Q: What is the target, and where does the binder sit?

A: It is a bacterial phage-related protein, possibly one domain of it. The site is a helix and the loop that follows. Every structure here is modeled, so each effect on binding is a prediction rather than a measurement.

Q: Here is the target: MFIVIIYEDKSGKSPVTEYIDDLDLKALTSKDSRIRLKKIYQYFELLKMYGSRAGLPASKHIEDDIWELRPTNDRFFYAYWKEDTFVILHHYIKKTQKAPRQEIEQAKRNLKDFLERSR

And the starting minibinder, 91 residues long: SSLIEELIFLTEEKIEDAEKAKTEEEVKKVIEDTLKILEKLRDDKGFTEDNLALALYFIKFLQVEFDDMNKNDVVEFTKEVLKALKNIAAQ

Here is the predicted structure of the unmutated complex.
């Protein structure tokens, strides 16, 4: 079983956590938000239970250390850190079949920041 | 002549069945048959811990996505199962 943590920037903010928290509030009154939230947690559970070894269809290797978790149209970039721990780096909502370069580069910046501050 | 070779053959048939499927009932039948293939892999006493984890992953993924898979989703999922079985056979 793996540990899954979520990246926080230098100011202690986590856009991923903010998205999930916003979705959690909306799930009280929105069926779409409730379904999206349930799927996100199911996929986080898949990552906790099986890691990235399973690959597609739940996860996809993107490039370098960056992997992508793929619940419905939500996309979460993550990387393996150490000691059976994955870090969720960045979130975007899929508009096309390929991950946009700018989202991949944001995930890479977040991973660099994480590793520098977690030494 | 082995279980893995049998499961590969069955999985190839399920990919063809999924590609030919015209109704939701036919698509769900392919899903159910693919689940049986994965259960045979899970239940095989001669497999490695990694093969067990892989079978459990596919079974859990299918349980999560069963109600939301269209024909193309089933074709792609079953192709991933086939790739995994072929990797096991090559070990």
């Amino acid at each position: 079983m793996f540990i899954v943590i979520i990246y926080e920037d230098k100011s202690g903010k986590s856009p991923v956590t903010e998205y999930i928290d916003d979705l959690d509030l909306k799930a009280l009154t929105s069926k779409d938000s409730r379904i999206r939230l349930k799927k996100i947690y199911q996929y986080f559970e898949l990552l906790k239970m099986y890691g990235s070894r399973a690959g597609l269809p739940a996860s996809k290797h993107i490039e370098d250390d960056i992997w992508e978790l793929r619940p419905t149209n939500d996309r979460f970039f993550y990387a393996y850190w150490k000691e059976d721990t994955f870090v969720i780096l960045h979130h975007y909502i899929k508009k096309t079949q390929k991950a946009p370069r700018q989202e991949i580069e944001q995930a890479k910046r977040n991973l660099k920041d994480f590793l520098e501050r977690s030494r | 002549s082995s279980l893995i070779e049998e499961l590969i053959f069955l999985t190839e048939e399920k990919i063809e069945d999924a590609e030919k499927a015209k109704t939701e009932e036919e698509v769900k039948k392919v899903i159910e048959d693919t689940l049986k293939i994965l259960e045979k892999l899970r239940d095989d006493k001669g497999f490695t811990e990694d093969n067990l984890a892989l079978a459990l992953y596919f079974i859990k993924f299918l349980q999560v996505e069963f109600d939301d898979m269209n024909k193309n989703d089933v074709v792609e999922f079953t192709k991933e199962v086939l790739k995994a079985l072929k990797n096991i056979a090559a070990q």

What happens with leucine in place of the binder's Tyr57?

A: From helix 3, this tyrosine touches target Tyr50, Ala54, Pro57 and Ala58, and hydrogen-bonds to the backbone of Gly55 and Ala58. Predicted binding is greatly reduced, and no reliable pose emerges. Leucine probably cannot anchor the loop without the ring and hydroxyl.

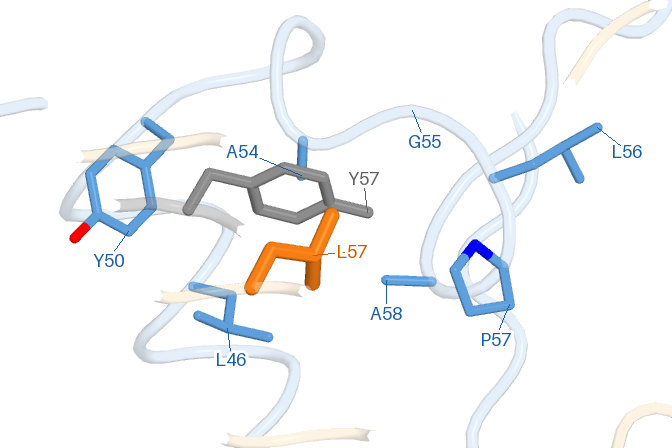
Leucine (orange) in place of Tyr57 (gray), with target residues including Tyr50, Gly55 and Ala58 (blue). Only one of the repeated predictions is pictured each time, with dashes for its possible hydrogen bonds; the text counts only contacts that most of the models share.

Q: And arginine in place of Phe58, aspartate in place of Glu65 and threonine in place of Phe77?

A: Phe58 grazes the target loop, Glu65 bonds with target Lys39 and Tyr43, and Phe77 rests on target Pro57. The calculation strongly disfavors this mutant and cannot place it confidently. Shorter reach or lost aromatic packing could be responsible.

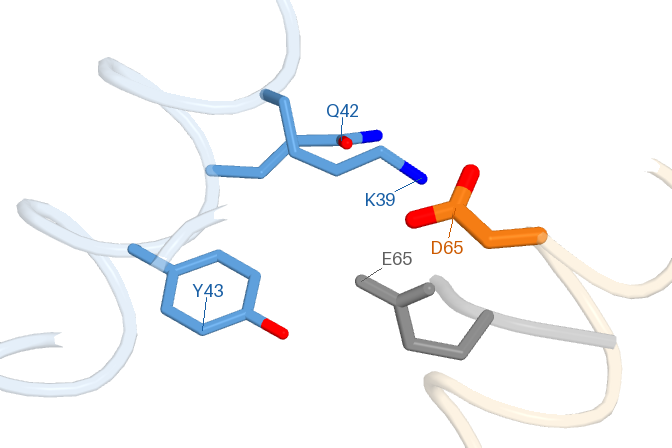
Aspartate in place of Glu65, laid onto the earlier pose beside target Lys39 and Tyr43.

Q: What about glutamine in place of Val64?

A: Valine lies against target Gln42 and has a backbone hydrogen bond to target Lys39. The mutant is far inferior by the score. Its pose is uncertain, but a polar amide may suit this spot poorly.

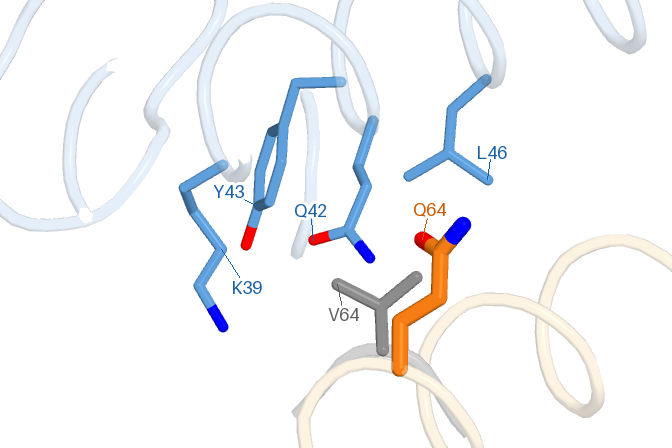
Glutamine in place of Val64, laid onto the earlier pose near target Lys39 and Gln42.

Q: And isoleucine in place of Val64?

A: Starting from those same valine contacts, predicted binding is greatly improved, making this the current lead. Isoleucine meets target Lys39, Gln42 and Leu46, while binder Leu54 picks up target Ala54. The extra carbon likely fills space along the target helix.

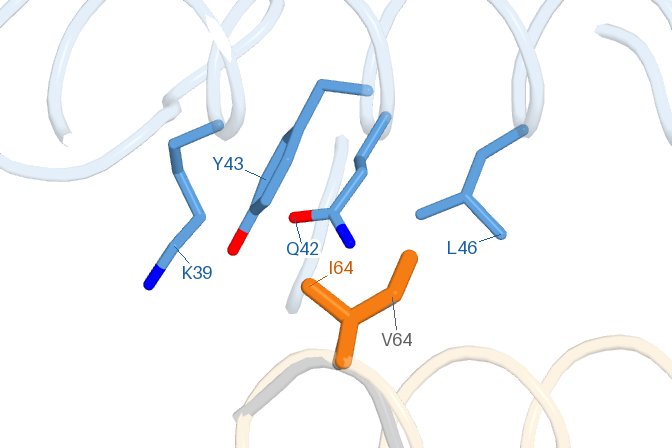
Isoleucine in place of Val64, with target Lys39, Gln42 and Leu46.

Q: What does tryptophan in place of Asp50 do?

A: The aspartate forms a salt bridge with target Arg53. Replacing it sharply reduces predicted binding. Tryptophan still touches the arginine, but apparently cannot make up for the lost charge pair.

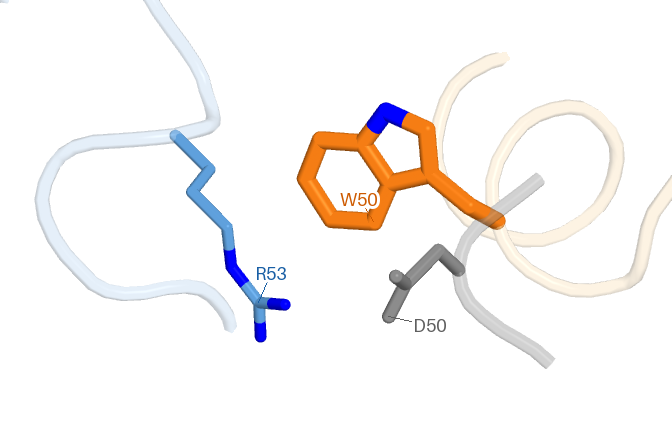
Tryptophan in place of Asp50, with target Arg53.

Q: How about histidine in place of Lys60?

A: The lysine lies across target Leu46 and Tyr50. This mutant is superior by the score and becomes the current lead. Histidine keeps both contacts and hydrogen-bonds to Tyr50, as does the backbone of binder Leu56. Those bonds may outweigh some packing lost at the target loop.

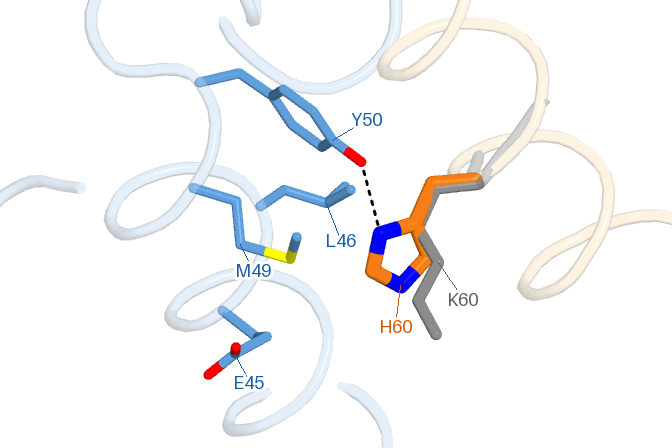
Histidine in place of Lys60, with target Leu46 and Tyr50.

Q: What of phenylalanine in place of Ile64, aspartate in place of Glu65 and tyrosine in place of Phe77?

A: Ile64 and Glu65 engage the target helix around Lys39, and Phe77 touches target Pro57. The combination is strongly disfavored by the calculation. Aspartate preserves glutamate's polar bonds and tyrosine still meets Pro57, but positions 64 and 65 both stop packing against Lys39, a possible cause.

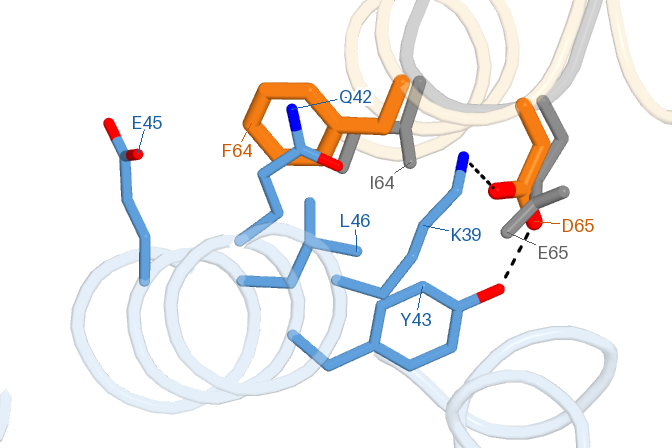
Phenylalanine in place of Ile64 and aspartate in place of Glu65, with target Lys39, Gln42 and Tyr43.

Q: And leucine in place of Tyr57, valine in place of Phe61 and isoleucine in place of Glu80?

A: Tyr57 bonds to the target loop's backbone, Phe61 touches target Tyr43, Pro57 and Ala58, and Glu80 meets target Leu56. Predicted binding is much reduced. Leucine makes none of those bonds and valine misses Tyr43, while isoleucine keeps its neighbor. Both losses plausibly contribute.

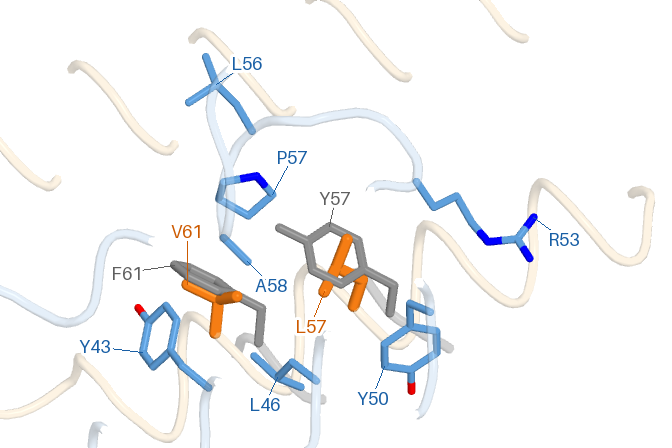
Leucine in place of Tyr57 and valine in place of Phe61, with target Tyr43, Tyr50 and Pro57.

Q: What about aspartate in place of Leu54, with isoleucine in place of both Tyr57 and His60?

A: Leu54 brushes target Arg53, Tyr57 holds the loop, and His60 bonds to target Tyr50. By the score, the result is far inferior. Aspartate gains a salt bridge with Arg53, but the isoleucines lose the hydrogen bonds to the loop and Tyr50, which probably matter more.

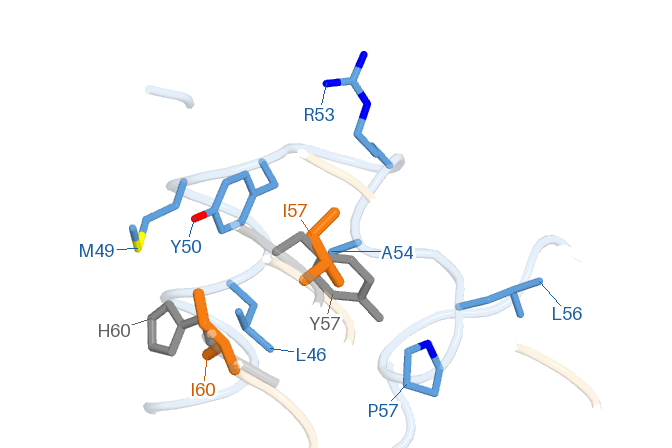
Isoleucine in place of Tyr57 and His60, with target Leu46, Tyr50 and Arg53.

Q: And methionine in place of Ala53, tyrosine in place of Glu65 and tryptophan in place of Glu80?

A: On the target, the alanine touches Arg53, the first glutamate Lys39 and Tyr43, and the second Leu56. The calculation heavily disfavors the mutant and yields no dependable pose. Added bulk or the missing salt bridge to Lys39 might explain it.

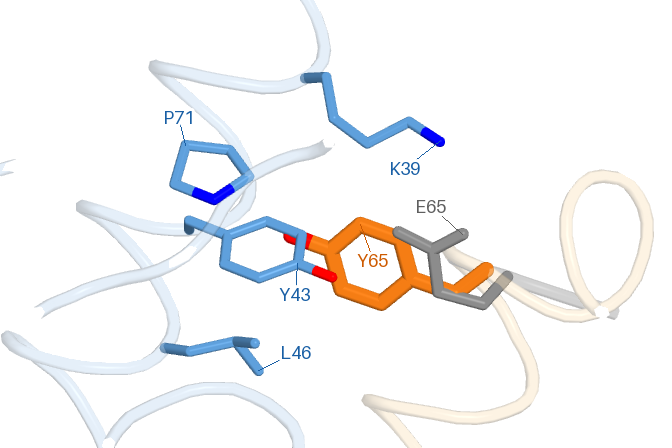
Tyrosine in place of Glu65, laid onto the earlier pose near target Lys39 and Tyr43.

Q: How about leucine in place of Phe47, lysine in place of Leu54 and glutamine in place of Glu80?

A: Phe47, in a binder loop, has no lasting target contact; Leu54 skims target Arg53, and Glu80 touches target Leu56. Predicted binding is improved, so all three mutations enter the current lead. Lysine settles against Arg53, glutamine keeps Leu56, and binder Tyr57 adds packing with target Gly55. A closer fit to the loop may help, though no single mutation can be credited.

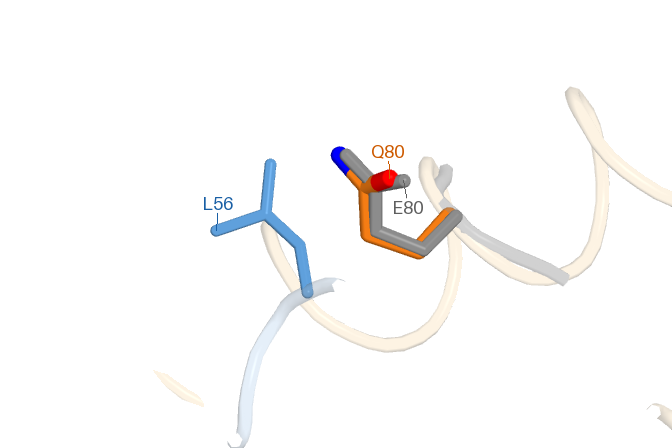
Glutamine in place of Glu80, with target Leu56.

Q: What does tyrosine in place of Phe61 do?

A: The phenylalanine spans target Tyr43, Pro57 and Ala58. Predicted binding is essentially unchanged, and Phe61 stays. Tyrosine loses Tyr43 but keeps the other two, suggesting a similar ring suffices.

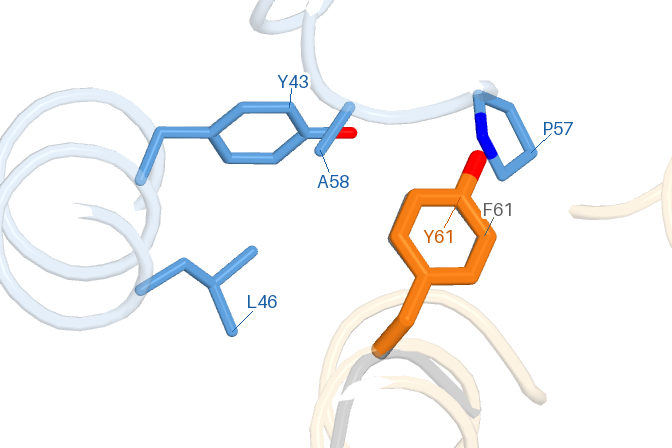
Tyrosine in place of Phe61, with target Tyr43, Pro57 and Ala58.

Q: And tyrosine in place of the binder's Leu56?

A: That leucine leans on target Tyr50. The two designs are comparable by the score, so leucine remains. Tyrosine makes the same contact, seemingly adding nothing.

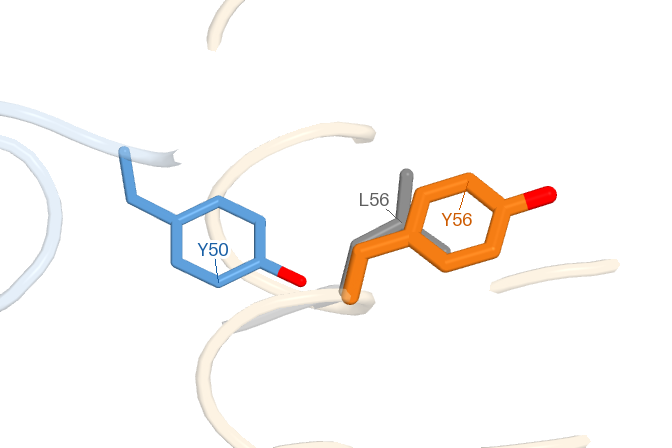
Tyrosine in place of binder Leu56, with target Tyr50.

Q: What about histidine in place of Gln80?

A: From helix 4, glutamine touches target Leu56. The calculation has no real preference, and the current lead stands. Histidine also reaches target Pro57, apparently to little effect.

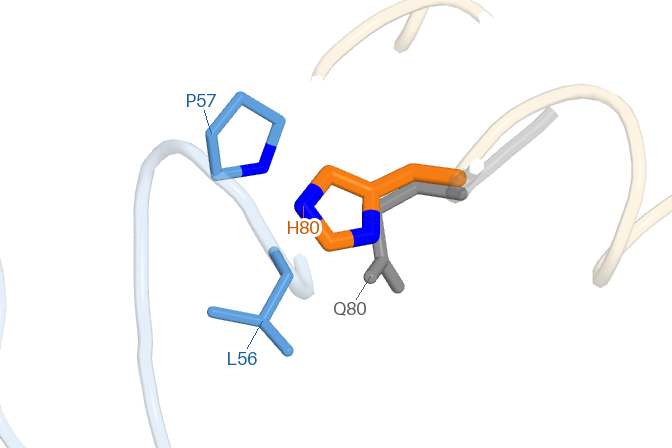
Histidine in place of Gln80, with target Leu56 and Pro57.

Q: And arginine in place of both Lys54 and Phe58, with tryptophan in place of Phe61?

A: Lys54 meets target Arg53, Phe58 grazes target Leu56, and Phe61 bridges the target's helix and loop. Predicted binding is greatly reduced. Tryptophan hydrogen-bonds to target Tyr43, but the arginines make little contact, and binder Asp68 loses its salt bridge to target Lys39. Bulk or misplaced charge may disturb the fit.

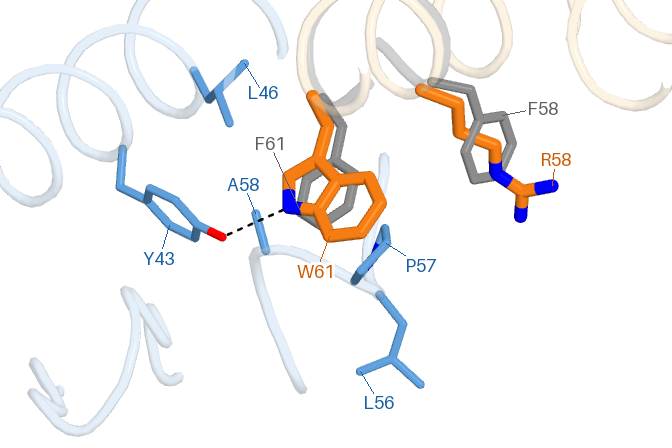
Tryptophan in place of Phe61 and arginine in place of Phe58, with target Tyr43, Leu56 and Pro57.

Q: How about glutamate in place of Asp17?

A: This helix 1 residue makes no consistent target contact. Predicted binding is about the same, and aspartate stays. Glutamate is likewise out of contact, presumably the reason.

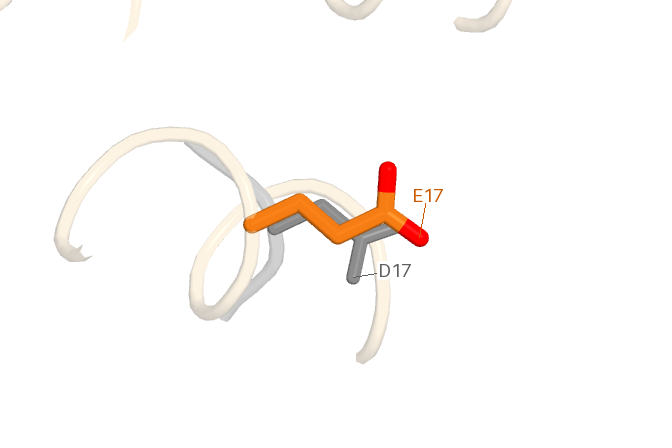
Glutamate in place of Asp17, with no target residue close enough to draw.

Q: What happens with tryptophan in place of Ala53?

A: The alanine sits against target Arg53. The mutant is inferior by the score. Tryptophan meets target Tyr50 instead, and although binder Lys54 gains a hydrogen bond to the loop, binder Tyr57 loses one. The large ring may shift the loop's seating.

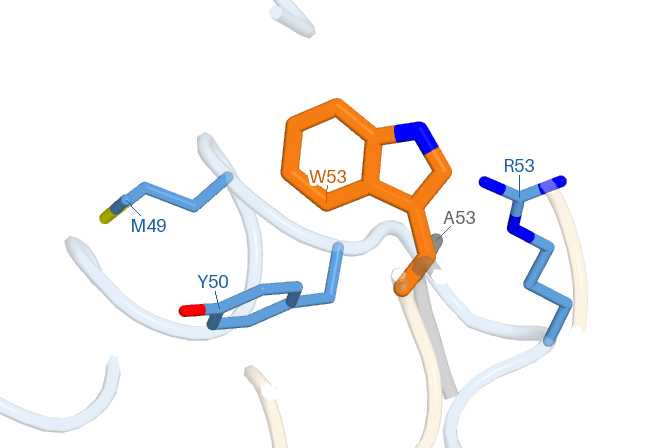
Tryptophan in place of Ala53, with target Met49, Tyr50 and Arg53.

Q: And valine in place of Gln80?

A: Glutamine's partner is target Leu56. Predicted binding is practically unchanged, and glutamine is kept. Valine holds the same contact, suggesting a tolerant position.

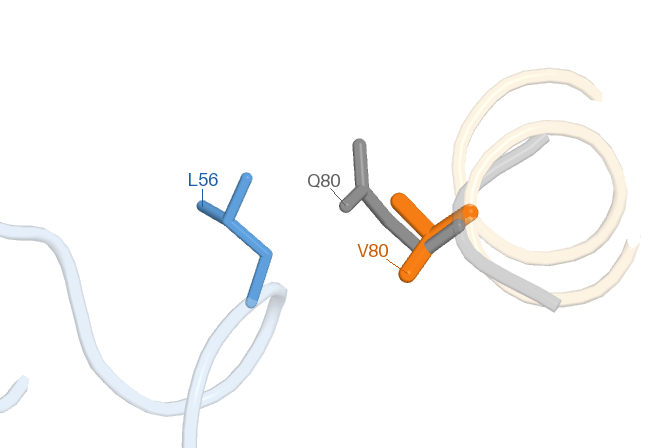
Valine in place of Gln80, with target Leu56.

Q: Which design comes out best overall?

A: The one carrying Leu47, Lys54, His60, Ile64 and Gln80. It is far superior to the start by the score, with a confidently predicted interface.

Its sequence is: SSLIEELIFLTEEKIEDAEKAKTEEEVKKVIEDTLKILEKLRDDKGLTEDNLAKALYFIHFLQIEFDDMNKNDVVEFTKQVLKALKNIAAQ

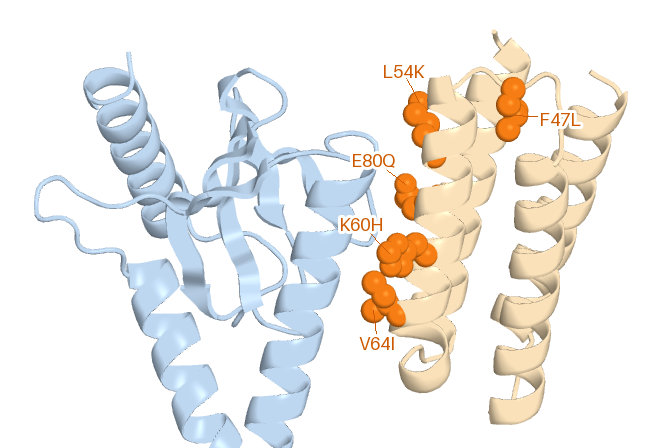
The final complex, target pale blue and binder pale orange, with side chains that differ from the start as orange spheres.

Q: What does this target want from a binder?

A: The predictions favor an interface carried by binder helix 3. Tyr57 hydrogen-bonds to the target loop, His60 bonds to target Tyr50, phenylalanine or tyrosine at 61 covers target Pro57, and hydrophobic Ile64 fits along the target helix. Acids flank this core: Asp50 for target Arg53, and Glu65 and Asp68 for target Lys39. On helix 4, Phe77 adds packing, while position 80 accepts glutamine, histidine or valine.

The predictions disfavor leucine at binder position 57, glutamine at 64 and tryptophan at 50 or 53. Arginine at 58 and replacements for Glu65 also warrant caution, though they appear only alongside other mutations.